# Designing a minibinder against dUTP diphosphatase

This site on a Terrabacteria group dUTP diphosphatase poses a mixed chemical problem: exposed nonpolar side chains lie among serines, backbone groups and basic residues. A binder has to cover the greasy surface while compensating any polar group it takes out of water.

Target sequence: MRKFEVIKAYLDQNIQKPKRSSKFSAGYDIESAEDLSIAPGEIKKVPTGLKVLMPNDEVLMIYPRSSLGIKKGLITSNAVGVVDSDYYNNLDNEGHLMIPLYNFSKEVVEIKKGERVAQGIFQKYFLTEDDEATEKRLGGFGSTGQ

Starting binder, 76 residues with three helices: SYDELKRGNPRMRPVAKRLMEVADAYGDDEGPSDDELWEVYAEAAREQGLDAGNFSLSERIVLLQHAALLVVEIRQ

All structures and binding outcomes here are computed predictions, not measurements. Each mutant is built from and compared with the reference, the best design so far. All mutations are in the binder.

## L19M/L64F

Leu19 in helix 1 rests against the target's Ile70, and Leu64 in helix 3 against its Ser66. The prediction marks L19M/L64F as probably a worse binder, so the starting design remains the reference. Both new side chains keep the same partners, and the contacts do not explain the loss.

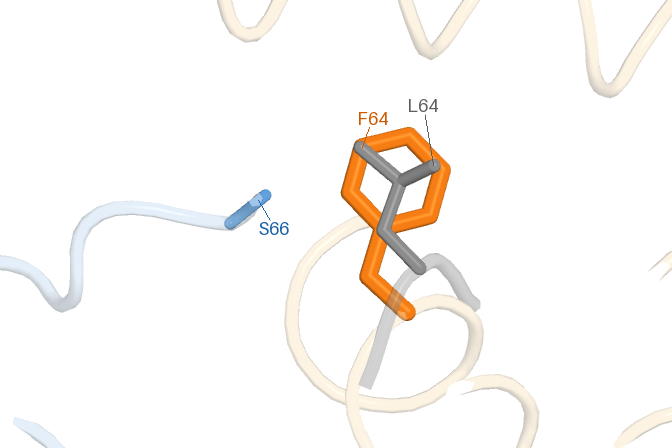
L64F beside target Ser66, with the old side chain in gray, the new one in orange and the target in blue. These views use one predicted model apiece and draw its polar contacts as dashes; the description keeps to bonds found in a majority of the models.

## L19Q/D34N

Leu19 covers target Ile70, while Asp34 in helix 2 hydrogen bonds to target Ser66 and Gln119. L19Q/D34N is predicted to render the binder less potent and is dropped. Gln19 only grazes Ile70. Asn34 still bonds to Ser66 and reaches the backbone of target Pro64, but loses Gln119. Either reduced nonpolar contact or the missing carboxylate could be responsible.

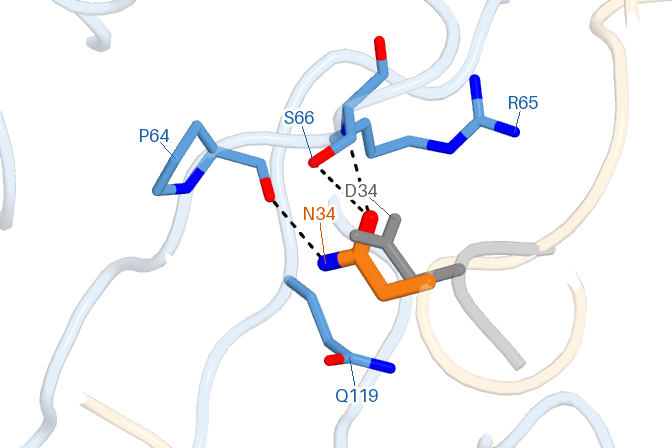
D34N with target Pro64, Arg65, Ser66 and Gln119.

## L19M/A68M

Leu19 and helix 3's Ala68 both meet target Ile70, and Ala68 also lies against target Gly69. For L19M/A68M, computed affinity is diminished versus the reference, which stands. Met19 hardly reaches Ile70. Met68 extends to target Phe104, while the binder's Leu69 loses that contact, suggesting that the longer side chain displaces existing packing.

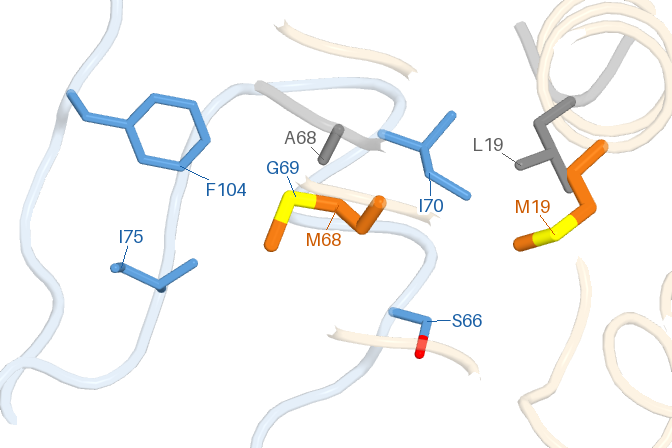
A68M and L19M with target Ser66, Gly69, Ile70, Ile75 and Phe104.

## S33D/I61V

Ser33, in the loop before helix 2, has no steady partner, and Ile61 in helix 3 sits on target Tyr63 and Pro64. With S33D/I61V introduced, predicted affinity rises, and this mutant becomes the reference. Val61 keeps both contacts with one carbon fewer, while Asp33 merely brushes target Lys23. Added negative charge may suit the basic surroundings, but neither mutation can be credited separately.

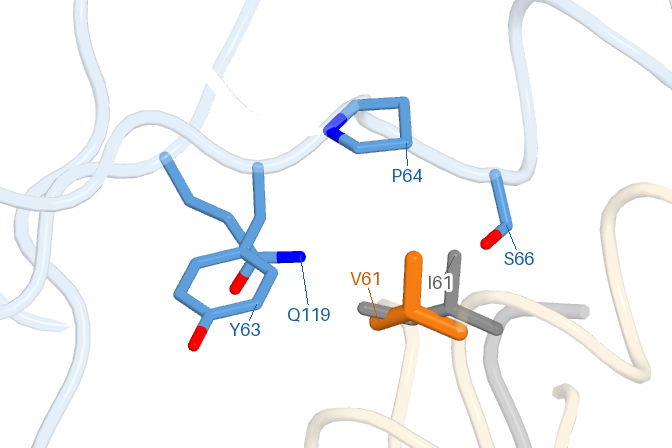
I61V with target Tyr63, Pro64, Ser66 and Gln119.

## L19F/E30F

Leu19 leans on target Ile70, and the loop residue Glu30 lightly touches target Arg65. L19F/E30F is expected to be a far worse binder and is discarded. The mutant cannot be placed reliably on the target, so its contacts are unknown. Aromatic bulk and the loss of an acid near arginine are both plausible causes.

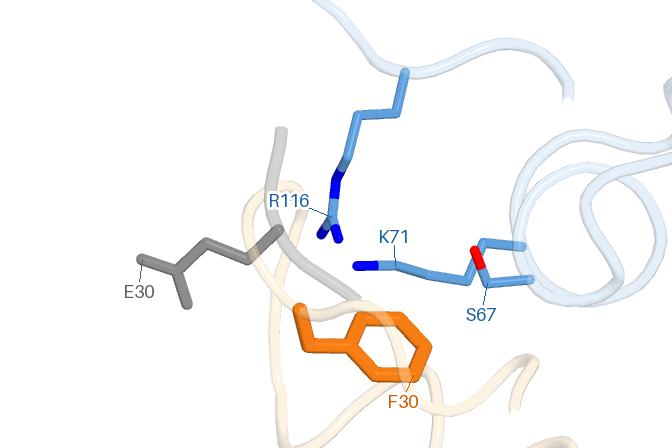
E30F, with the mutant laid onto the reference pose, near target Ser67, Lys71 and Arg116.

## E30D/L69V

Glu30 has only its glancing contact with target Arg65, and Leu69 in helix 3 meets target Phe104. E30D/L69V renders the binder more potent in the prediction, and both mutations carry forward.

Asp30 forms a salt bridge with target Arg116, hydrogen bonds to that residue's backbone, and uses its own backbone to bond to Arg65. In this new reference, Asp33 also pairs with both arginines, and Val69 stays on Phe104. The shorter acid seems to seat the loop better, although the valine may contribute.

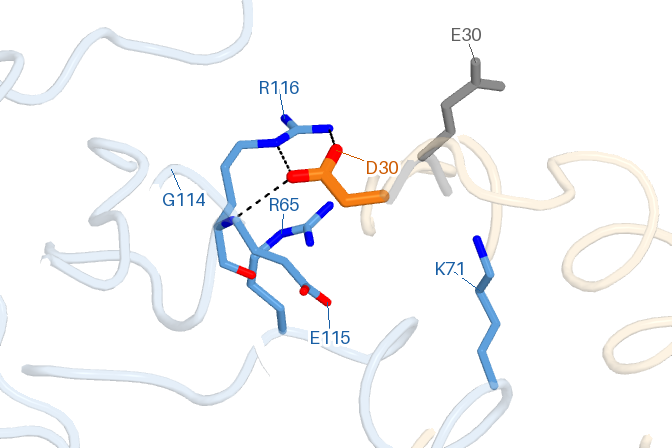
E30D with target Arg65, Lys71, Gly114, Glu115 and Arg116.

## D24E/D33Q/R75Q

Asp24 in helix 1 skims target Lys71, Asp33 bridges target Arg65 and Arg116, and Arg75 in helix 3 bonds to the backbone of target Ile70. Modelled affinity for D24E/D33Q/R75Q is greatly diminished, and the reference is kept. Neutral Gln33 cannot form the salt bridges, and neither Glu24 nor Gln75 holds a steady contact. Losing polar anchors in two separate places probably accounts for the large drop.

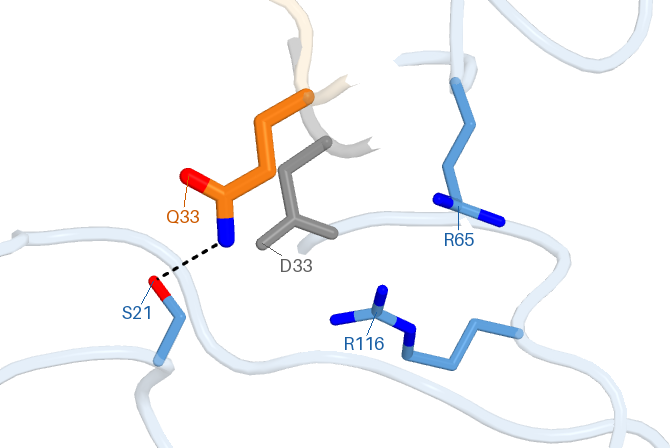
D33Q with target Ser21, Arg65 and Arg116.

## K6S/D30E/D33S

Lys6 lies in a loop with no lasting target contact, whereas Asp30 and Asp33 engage target Arg65 and Arg116. With K6S/D30E/D33S introduced, computed affinity falls, and the mutant is set aside. Glu30 still pairs with Arg116, but Ser33 has no partner and the binder's Pro32 loses its backbone hydrogen bonds. Since Val61 and Val69 remain, this supports a role for the loop aspartates in the earlier gains.

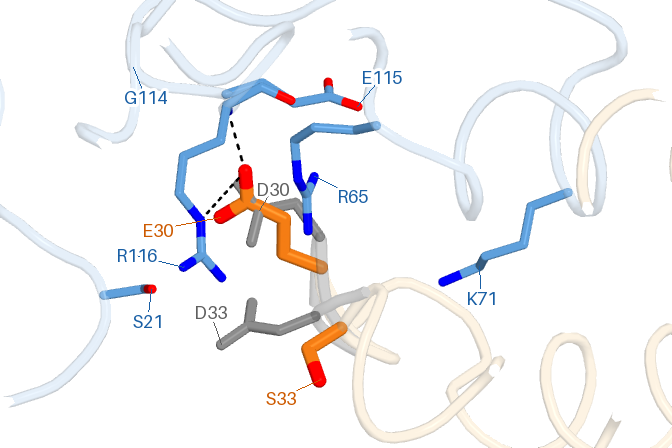
D30E and D33S with target Ser21, Arg65, Lys71, Gly114, Glu115 and Arg116.

## L19I/G31A

Leu19 contacts target Ile70, and the backbone of loop residue Gly31 bonds to target Lys71. L19I/G31A is modelled as probably a worse binder and is not kept. Ile19 still meets Ile70, but Ala31 makes only faint contacts, and Asp29 and Asp30 in the binder lose hydrogen bonds while others form. The loop may need a backbone shape that glycine adopts more easily, though branching at position 19 could also matter.

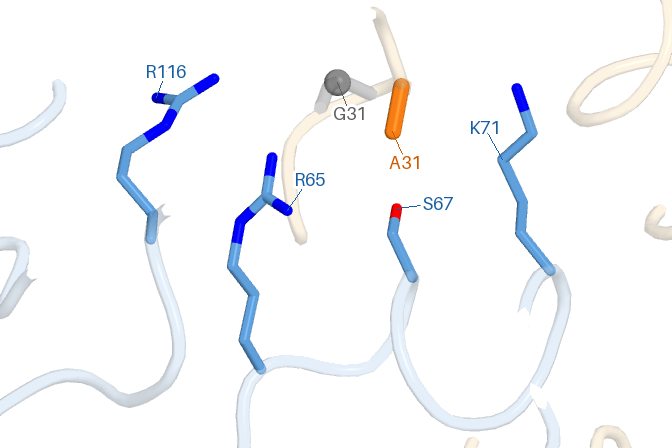
G31A with target Arg65, Ser67, Lys71 and Arg116.

## D30H/D33W/D34S

Asp30 and Asp33 hold the target's arginine pair, and Asp34 bonds to its Ser66. D30H/D33W/D34S is predicted to render the binder far less potent, leaving the reference unchanged. Trp33 lies against target Arg65 and bonds to target Gln119, but His30 and Ser34 scarcely reach the surface. The new aromatic contact apparently cannot replace the network made by three carboxylates.

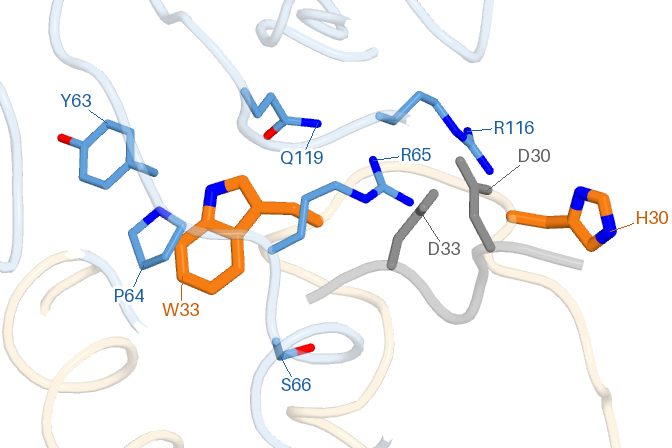
D33W and D30H, with the reference binder laid onto the mutant's pose, near target Arg65, Ser66, Arg116 and Gln119.

## D30E/D33S/V61Q

Asp30 and Asp33 again start on the target arginines, and Val61 covers target Pro64. For D30E/D33S/V61Q, predicted affinity is sharply diminished versus the reference, which stays. Glu30 keeps a salt bridge to target Arg116, Ser33 disengages, and Gln61 only grazes Pro64. The same loop mutations cost less alongside K6S, which suggests that a longer, polar side chain at position 61 adds its own penalty.

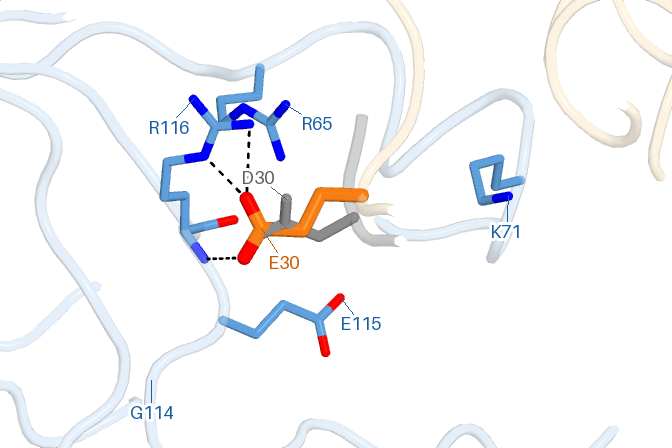
D30E with target Arg65, Lys71, Gly114, Glu115 and Arg116.

## D24T/L37F

Asp24 brushes target Lys71, and Leu37 in helix 2 spans target Ser66, Ser67 and Ile70. With D24T/L37F introduced, modelled affinity falls, and neither mutation is kept. Thr24 has no steady contact. Phe37 retains leucine's partners, but the binder's Pro32 loses its backbone bonds to target Arg65 and Ser67. The larger ring may shift the neighboring loop.

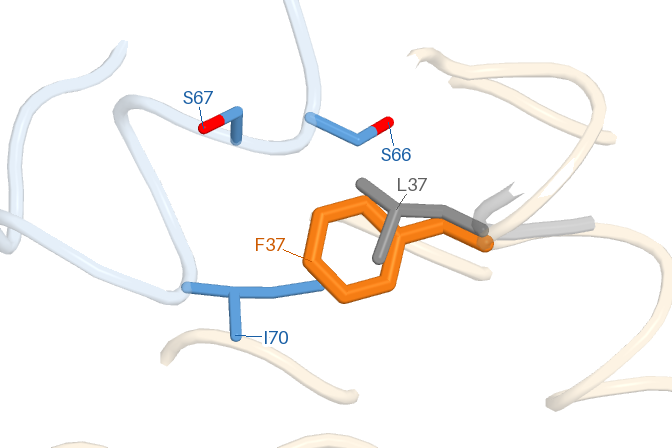
L37F with target Ser66, Ser67 and Ile70.

## G27A/A68N

Gly27 in the loop just reaches target Lys71, and Ala68 fits against target Gly69 and Ile70. G27A/A68N is computed to be a much worse binder and is dropped. Ala27 loses touch with the target. Asn68 gains a bond to the backbone of target Ser66, yet the binder's Leu19 leaves Ile70 and some loop hydrogen bonds break. As with methionine, crowding at position 68 is plausible, but it is not tested alone.

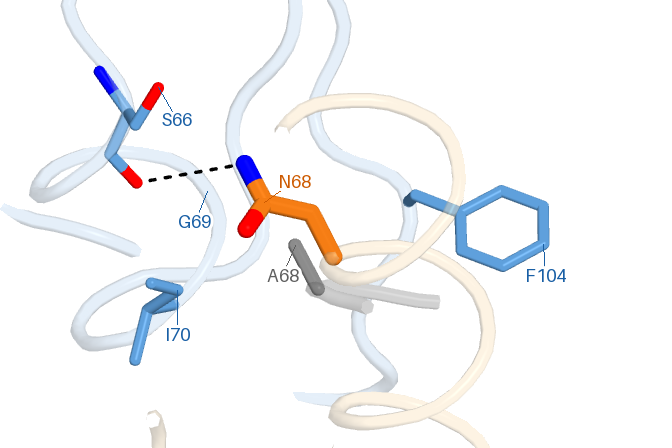
A68N with target Ser66, Gly69, Ile70 and Phe104.

## M20V/D35H

Met20 in helix 1 and Asp35 in helix 2 make marginal contacts with target Ile70 and Ser22, respectively. M20V/D35H is expected to render the binder far less potent, so the reference holds. Val20 still skims Ile70, His35 has no steady partner, and the binder's Leu37 slips off Ile70. These modest changes do not explain so large a loss.

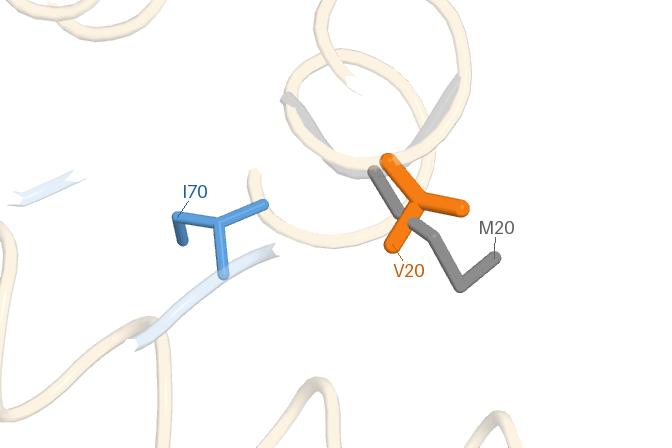
M20V beside target Ile70.

## Y2F/Y41F/S58V

Tyr2 near the N terminus and Tyr41 in helix 2 have no steady target contact, while Ser58 in helix 3 grazes target Tyr63. Predicted affinity for Y2F/Y41F/S58V is improved, making it the new reference. Val58 now packs against Tyr63, and both phenylalanines stay off the interface. Nonpolar contact with the ring is the likeliest reason, though the other mutations could act through the binder's fold.

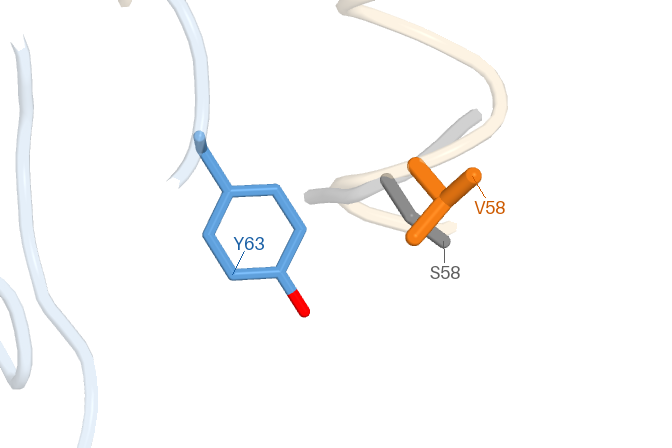
S58V beside target Tyr63.

## L37V/Q76E

Leu37 lies across target Ser66, Ser67 and Ile70, and the terminal Gln76 rests on target Lys106. With L37V/Q76E introduced, computed affinity falls, and the reference is retained. Glu76 gains a salt bridge with Lys106, but Val37 reaches only Ser66, and the binder's Asp33 loses its bridge to target Arg65. An ion pair at the chain end probably cannot repay these losses.

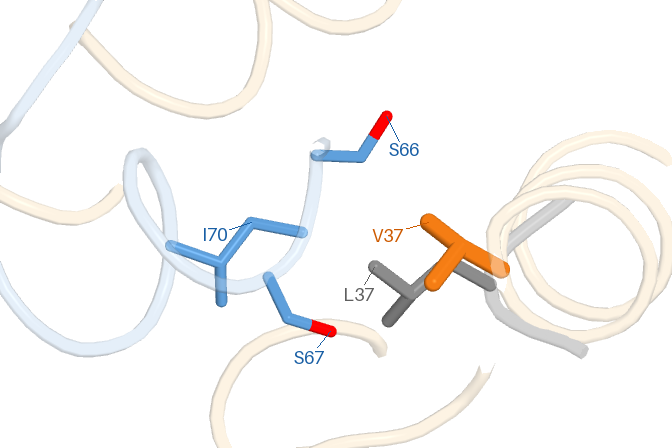
L37V with target Ser66, Ser67 and Ile70.

## The resulting design and what the target wants

The best design carries Y2F/E30D/S33D/Y41F/S58V/I61V/L69V and is predicted to bind far better than the start, with a confidently modelled interface.

Final sequence: SFDELKRGNPRMRPVAKRLMEVADAYGDDDGPDDDELWEVFAEAAREQGLDAGNFSLVERVVLLQHAAVLVVEIRQ

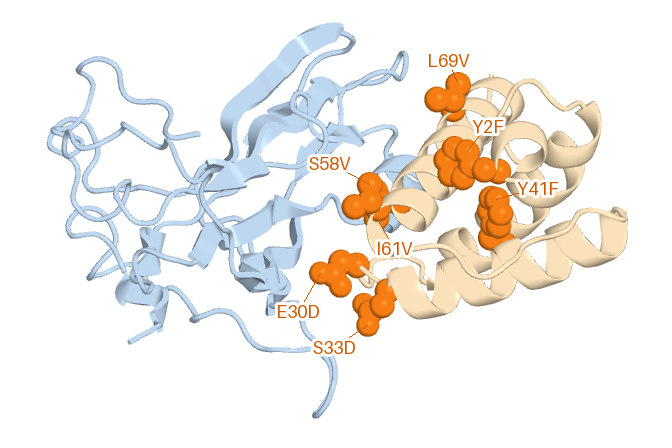
The final complex, with the target in pale blue, the binder in pale orange and side chains that differ from the start as orange spheres.

The predictions favor short acids in and just after the binder's loop: Asp30 and Asp33 for target Arg65 and Arg116, and Asp34 for target Ser66. Gly31 and Pro32 add backbone hydrogen bonds, and Arg75 supplies a separate anchor on the backbone of target Ile70.

Elsewhere they favor aliphatic side chains of matched size. Binder Leu19, Leu37 and the small Ala68 surround target Ile70, while Val58, Val61 and Val69 cover target Tyr63, Pro64 and Phe104, respectively.

The predictions disfavor neutralizing the aspartates at 30 and 33 to 35, replacing Leu19 or Gly31, enlarging Ala68, making position 61 polar, and moving Leu37 to either phenylalanine or valine. Because every mutant combines mutations, these preferences remain inferences. Several mutants gain a contact and still lose predicted affinity, so each new interaction should be weighed against the packing and loop bonds it disturbs.